Researcher: Which surface of the target does this nanobody cover? The target is a plasmid stabilization protein from Methylocystis.

Target sequence: MTRKVAFSNATLRDLDEIFEYLAEQSQDLARARRLLDSILDHLEKIASFSTMFGRPRDELALGLRGFAYKKYVIYLRYEGKSLLVVNILHARRDAQALFGPEGGPSP

Starting nanobody: QVQLQESGGGLVQAGGSLRLSCAASGSNVSLNNPGWYRQAPGKQREFVAISLRIFAFYAGSVKGRFTISRDNAKNTVYLQMNSLEPEDTAVYYCNVLQGGVNYWGQGTQVTVSA

Backbone model:
């Protein structure tokens, strides 16, 4: 069963932030474009399989799954014929702070 | 290999609109990752807009005013430019990233008068 990849509004913001960061840091827009293109290719590949990918991450949000790709962790949820991408975050980001209850301010 | 040809540039008053076209030709042409760049006199070429699948990314200075689009049946990429400002004056270049290779057009001049 091939699923259609869908993107949350949070993912749209994540992609904008990733693009802006890479464009500012390297001035090498071709590299940023290739990286984003490879992430999207990978998501379409995952959506082409009938099996569900990623580790369950229900501790972050019910039905959430996540897997690492390059320097990022891709968070997704399977919703019938759709594969919903919930967020794409740099691997060093604290996912607990994003999805879970606020654990209190860091010093 | 891909060949790109821009058209639609010209002189326009501030506040006006232009639509640039970029016709792609060659074997195995793919418009999955097209873009527009511009270069004003004495400045480095800068990013304007990039289309990536269903996404588009814009330079902050053109967000909300410019729209990249494509017609795959015509192998053509467009840049709709609205609310033009004198600072938008530049040579505009079409670009396609395909197979890890950048292909560039020859450029089309856009001049925005006050």
């Amino acid at each position: 069963m091939t699923r259609k990849v869908a993107f949350s509004n949070a993912t749209l913001r994540d992609l904008d932030e990733i693009f802006e960061y890479l464009a500012e840091q390297s001035q090498d827009l071709a590299r940023a474009r290739r990286l984003l293109d490879s992430i999207l290719d990978h998501l379409e590949k995952i959506a082409s399989f009938s099996t569900m990918f990623g580790r369950p991450r229900d501790e972050l949000a019910l039905g959430l799954r996540g897997f690492a790709y390059k320097k990022y962790v891709i968070y997704l949820r399977y919703e019938g014929k759709s594969l919903l991408v919930v967020n794409i975050l740099h691997a060093r980001r604290d996912a607990q702070a994003l999805f879970g209850p606020e654990g209190g301010p860091s010093p | 290999q891909v060949q790109l040809q821009e058209s639609g540039g010209g002189l326009v008053q501030a506040g006006g609109s232009l639509r640039l076209s970029c016709a792609a030709s060659g074997s195995n042409v793919s418009l999955n990752n097209p873009g527009w760049y511009r270069q004003a006199p004495g400045k480095q070429r800068e990013f304007v807009a990039i289309s990536l699948r269903i996404f588009a990314f814009y330079a902050g200075s053109v967000k909300g005013r410019f729209t990249i689009s494509r017609d795959n049946a015509k192998n053509t990429v467009y840049l709709q430019m609205n609310s033009l400002e004198p600072e938008d004056t530049a040579v505009y270049y079409c670009n396609v990233l395909q197979g890890g290779v950048n292909y560039w057009g020859q450029g089309t001049q856009v001049t925005v008068s006050a």

Modeller: A mostly helical face, where the target's hydrophobic F7, L15, F19, L29, L36 and L40 lie alongside its charged R33, R34, D37, D41 and E44. Numbering is sequential along each chain, with no antibody scheme. All structures and binding effects here are computed, not measured.

Researcher: With the starting nanobody as the template, what does I50Y/L52W/L97F do?

Modeller: In CDR2, I50 rests against the target's F19, L29 and R33, and L52 against L36, D37 and L40. In CDR3, L97 meets target R33. Computed binding goes down sharply, and the mutant has no reliable placement. The larger rings may crowd the interface, but their effects can't be separated.

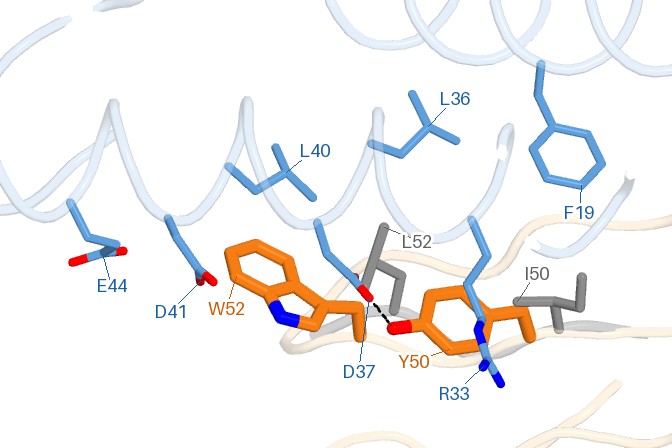
L52W and I50Y near target F19, R33, L36 and L40, with old side chains gray, new ones orange and target residues blue. In every panel, a dashed line is a polar contact in that particular model; the text goes by what most predictions agree on, which may be fewer bonds.

Researcher: What about N102Y?

Modeller: N102, in CDR3, only grazes the target's A30 and R33. The mutant is a far poorer predicted binder, with no dependable pose. Possibly this edge of the site cannot accommodate a ring.

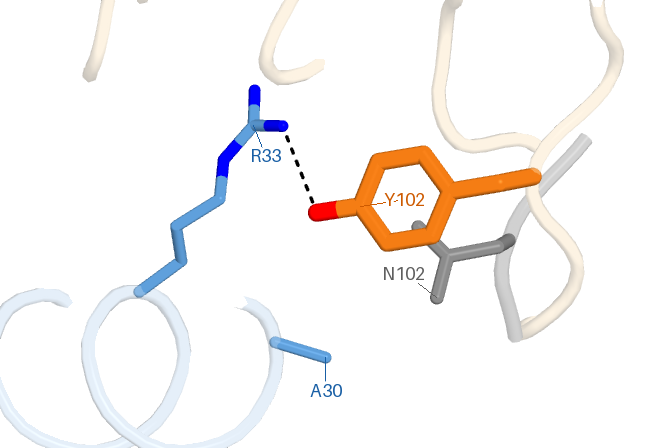
N102Y beside target A30 and R33.

Researcher: And P34T/L52I?

Modeller: P34, in CDR1, brushes target R33, while L52 lies on the target's L36, D37 and L40. Computed binding goes up, and this becomes the template. T34 still hardly meets R33, but I52 now leans on R33 and L36, and the binder's N33 gains a hydrogen bond to R33's backbone. Isoleucine's branching may fit better, or removing proline may let CDR1 settle.

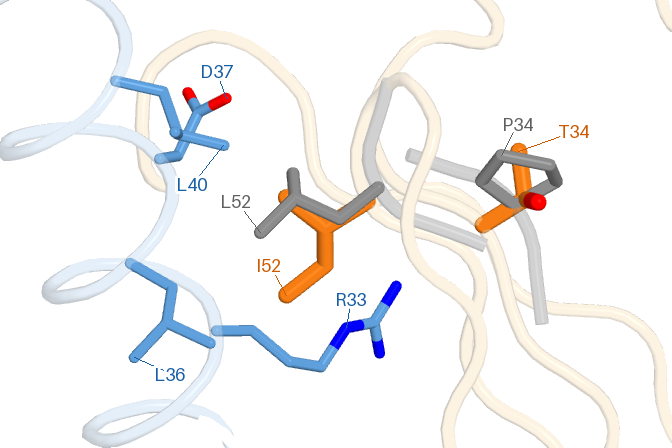
L52I and P34T with target R33, L36, D37 and L40.

Researcher: How does N33W/I52D fare?

Modeller: The binder's N33, in CDR1, hydrogen-bonds to both the side chain and backbone of target R33, and I52 contacts R33 and L36. Computed binding goes down steeply, leaving no trustworthy pose. Disrupting those bonds and putting a charge beside a leucine are both plausible causes.

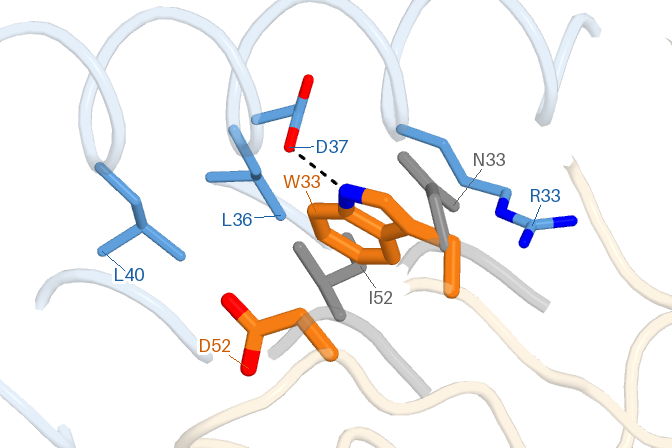
N33W and I52D with target R33, L36, D37 and L40.

Researcher: What does N102Y do on the present template?

Modeller: Here N102 lightly touches the target's D28, A30 and R33. Again the mutant is a much poorer predicted binder. Y102 lies against A30 and R33, while the binder's R53 loses its hydrogen bond to the backbone of target D37. The ring may make its contacts by nudging the nanobody out of position.

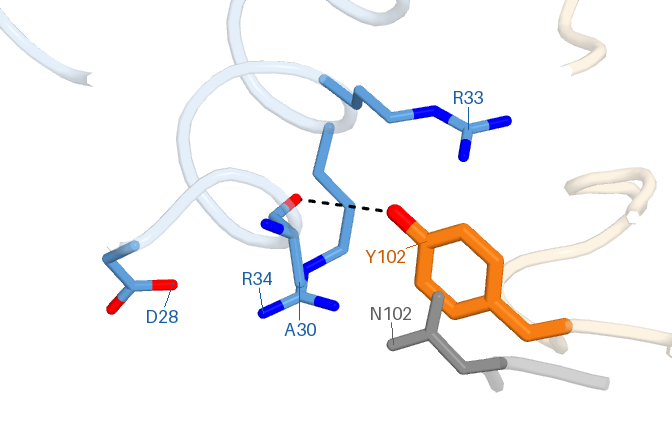
N102Y among target D28, A30, R33 and R34.

Researcher: What happens with I52S/I54L/N95T?

Modeller: I52 sits on target R33 and L36, its CDR2 neighbour I54 on target F7, and N95 in CDR3 hydrogen-bonds to R33. Computed binding goes far down. Without a credible pose the cause is uncertain, though serine offers less hydrophobic surface and threonine may not reach the arginine.

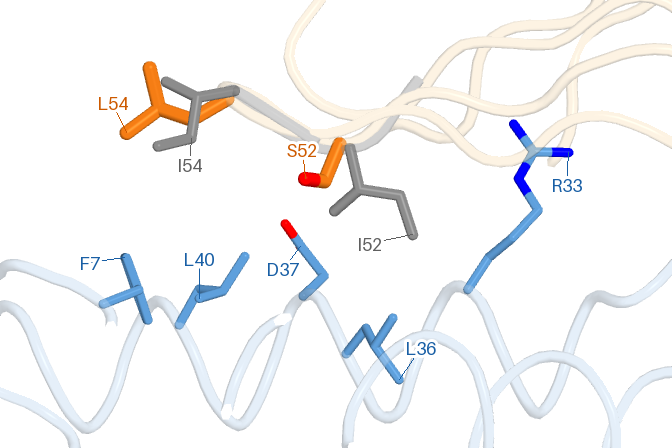
I52S and I54L laid onto the template's pose, near target F7, R33 and L36.

Researcher: And T34S/R53Y?

Modeller: T34 skims target R33. R53, in CDR2, forms salt bridges with the target's D37 and D41, bonds to D37's backbone and touches L40. This is a poorer predicted binder. S34 stays marginal, and Y53 meets D37, L40 and E44 without salt bridges. The binder's N33 gains contact with D37, but its F47 leaves target F19. Losing a positive charge beside an acidic patch is the likeliest cost.

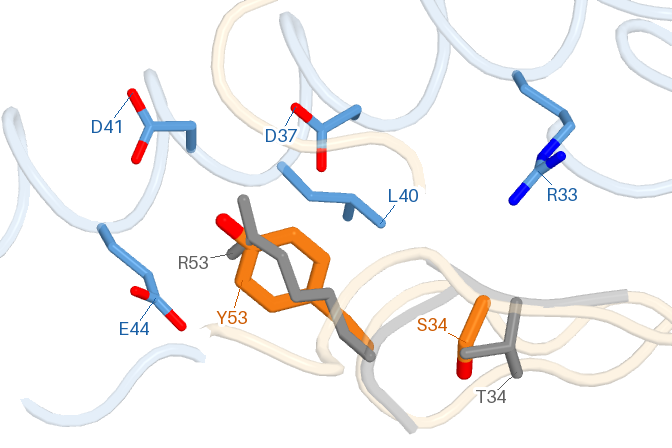
R53Y and T34S with target R33, D37, L40, D41 and E44.

Researcher: What about G35Q?

Modeller: G35, in CDR1, scarcely contacts target R33. Computed binding goes down sharply. Q35 presses on R33, and the binder's framework residue Y37 loses its hydrogen bond to that arginine. Glycine probably leaves room that the arginine needs.

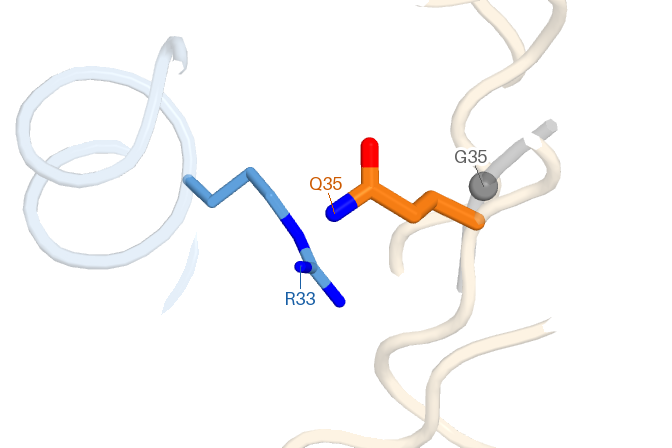
G35Q beside target R33.

Researcher: How about I52F?

Modeller: I52 nestles against the target's R33 and L36. The mutant is a far poorer predicted binder. F52 lies on L36, D37 and L40 instead. The starting leucine has those same partners, so contacts alone don't explain so large a drop; the ring may be too bulky.

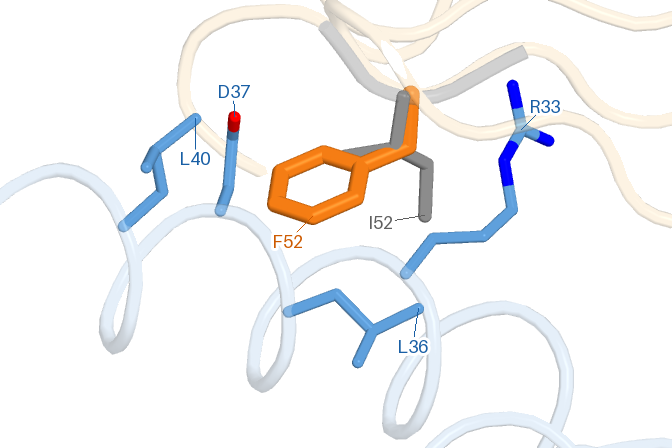
I52F with target R33, L36, D37 and L40.

Researcher: And F55L?

Modeller: F55, in CDR2, touches the target's F7, L12, L15 and L40. The result is a better predicted binder and the new template. L55 keeps only L15 and L40, but the binder's I52 now reaches target D37, and R53 rests against D41 while losing its bond to D37's backbone. A smaller hydrophobic side chain may let the loop seat more comfortably.

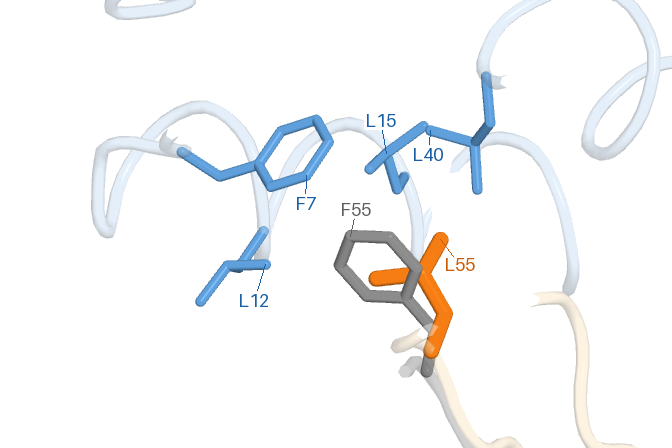
F55L among target F7, L12, L15 and L40.

Researcher: What does I50N do?

Modeller: In this template, I50 contacts target L29 and R33. Computed binding goes down. N50 meets F19 and R33 but not L29, while the binder's I52 picks up F19 and L55 loses target L15. A polar amide is probably ill suited to this greasy patch.

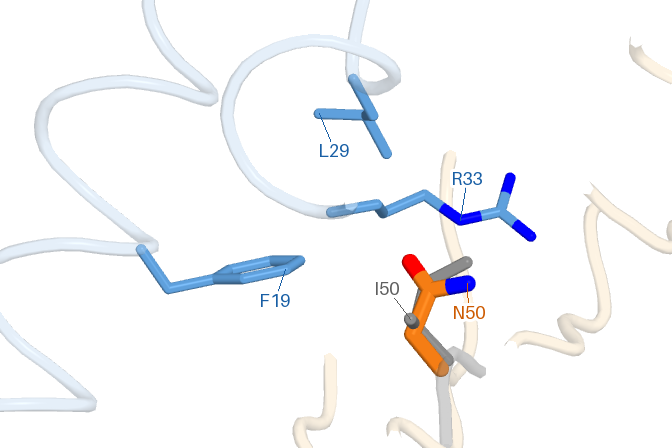
I50N with target F19, L29 and R33.

Researcher: And N32K/I52S?

Modeller: N32, in CDR1, grazes target D37, and I52 covers R33, L36 and D37. Computed binding goes down heavily, and no convincing pose emerges. Both mutants carrying I52S behave this way, which casts suspicion on serine without isolating it.

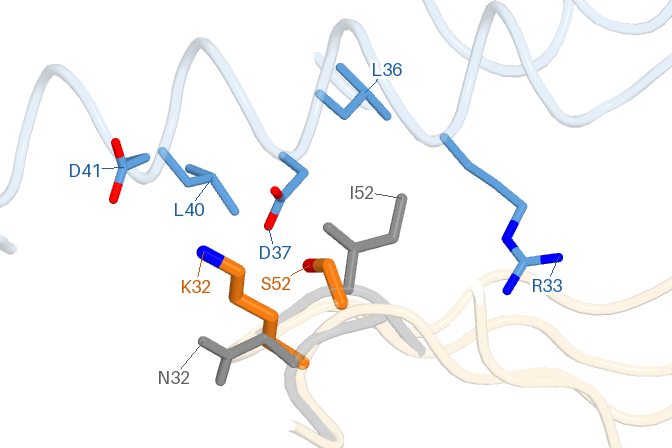
I52S and N32K laid onto the template's pose, near target R33, L36 and D37.

Researcher: What comes of I54D/L97F/G100D?

Modeller: I54 touches target F7, L97 lies on target R33, and G100, in CDR3, just brushes target R34. Computed binding goes up, so all three mutations enter the template. F97 spreads over A30, R33 and R34, and D100 forms a salt bridge with R34. D54 sits near the like-charged target E44, while the binder's L55 takes over the F7 contact. The CDR3 gains may outweigh some repulsion at D54, but no single mutation can be credited.

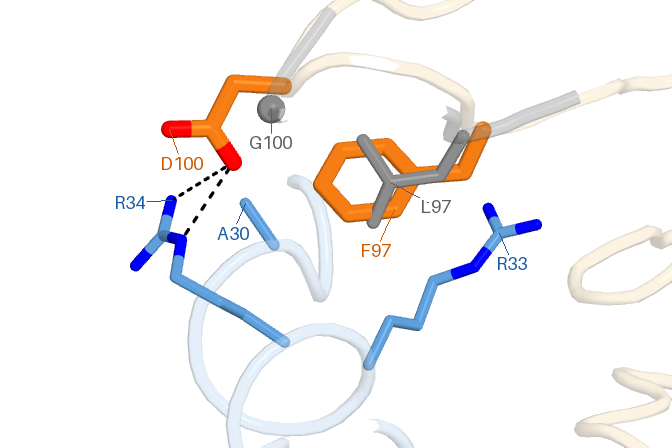
L97F and G100D with target A30, R33 and R34.

Researcher: How does N33W/G35E/I50V compare?

Modeller: The binder's N33 hydrogen-bonds to target R33, G35 lies just within that arginine's reach, and I50 contacts F19, L29 and R33. It is a much poorer predicted binder and cannot be placed with confidence. Tryptophan and glutamate could both disturb the space around the arginine.

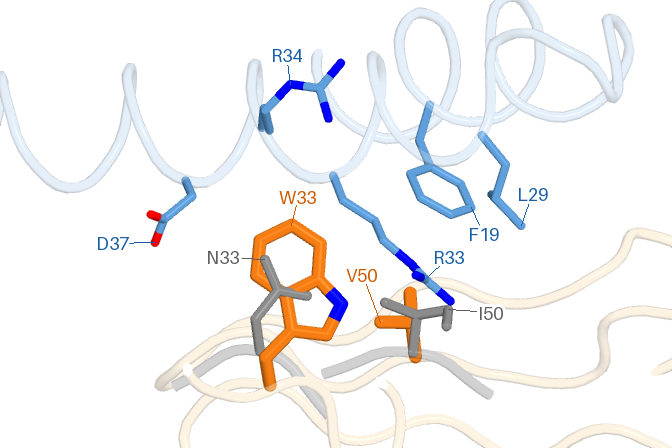
N33W and I50V with target F19, L29, R33, R34 and D37.

Researcher: And G35V/I50M/I52L?

Modeller: G35 skims target R33, I50 meets F19, L29 and R33, and I52 spans R33, L36, D37 and L40. Computed binding goes down. V35 contacts L29 and R33, but M50 gives up L29 and L52 gives up R33. The binder also loses Y37's bond to R33, N33's bond to R33's backbone and R53's salt bridge with E44, although N33 gains some packing. The Y37 loss echoes G35Q, suggesting that a side chain at 35 intrudes.

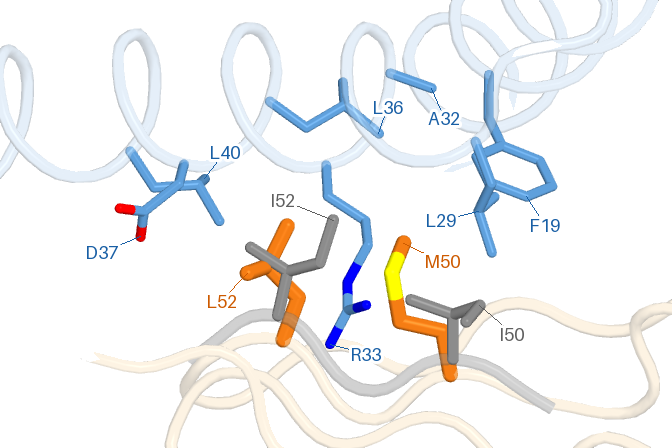
I52L and I50M with target F19, L29, R33, L36 and L40.

Researcher: What about I52N/N95E?

Modeller: I52 covers that same helical stretch, and N95 hydrogen-bonds to target R33. This mutant is a far poorer predicted binder. N52 keeps L36 and L40 and hydrogen-bonds to D37, and E95 forms a salt bridge with R33. However, the backbone-mediated bonds between binder N33 and target R33 disappear, and I50 leaves target L29. The new polar pairs apparently fail to repay the disruption.

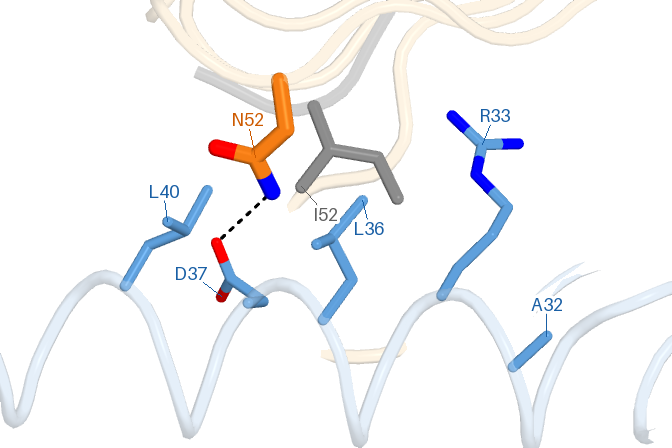
I52N with target A32, R33, L36, D37 and L40.

Researcher: And T34A/G99D/N102D?

Modeller: T34 and N102 only graze target R33, and G99, in CDR3, has no consistent partner. Computed binding is essentially unchanged, so the template stays. A34 remains marginal and D99 finds no steady contact, while D102 forms a salt bridge with R33. That pairing may only just offset the cost of shedding water.

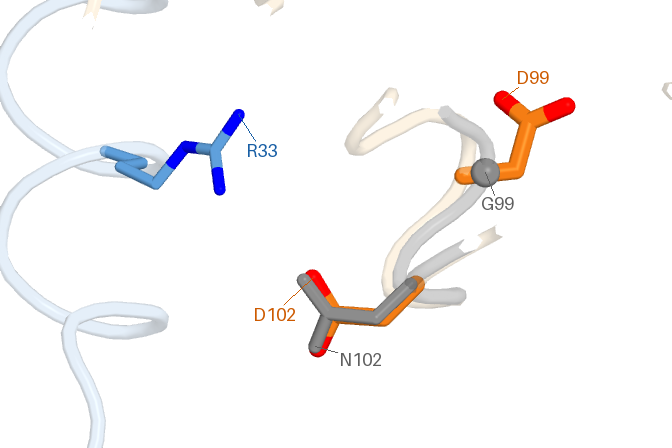
N102D and G99D with target R33.

Researcher: Which design is best overall?

Modeller: The one carrying P34T/L52I/I54D/F55L/L97F/G100D. It is a far better predicted binder than the start, with a confidently modelled interface.

Its sequence: QVQLQESGGGLVQAGGSLRLSCAASGSNVSLNNTGWYRQAPGKQREFVAISIRDLAFYAGSVKGRFTISRDNAKNTVYLQMNSLEPEDTAVYYCNVFQGDVNYWGQGTQVTVSA

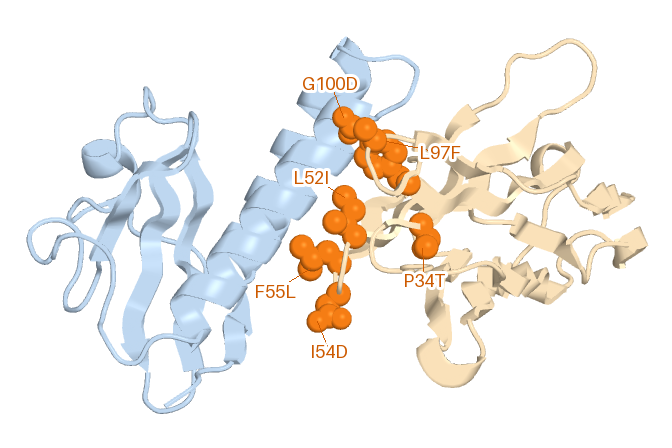
The whole final complex, with the target pale blue, the binder pale orange and side chains that differ from the start as orange spheres.

Researcher: So what does this target want from a binder?

Modeller: The predictions favor a carefully fitted site for target R33: hydrogen bonds from the binder's N33, Y37 and N95, with glycine leaving space at 35. For the hydrophobic face, they favor medium-sized aliphatic side chains, namely isoleucine at binder positions 50 and 52 and leucine at 55. The binder's F47 and F57 also cover that face, though neither is varied.

They also favor complementary charges, with binder R53 facing the target's D37, D41 and E44. Binder F97 and D100 engage target R34, but their support comes only from a combined mutant that includes D54.

The changes to avoid in the binder are an aromatic ring at 52, tyrosine at 102, glutamine at 35 and asparagine at 50. Combined mutants also argue, less directly, against polar residues at 52, tryptophan at 33 and removing the charge at 53. An added contact is not expected to help binding if it costs the existing hydrogen bonds to target R33.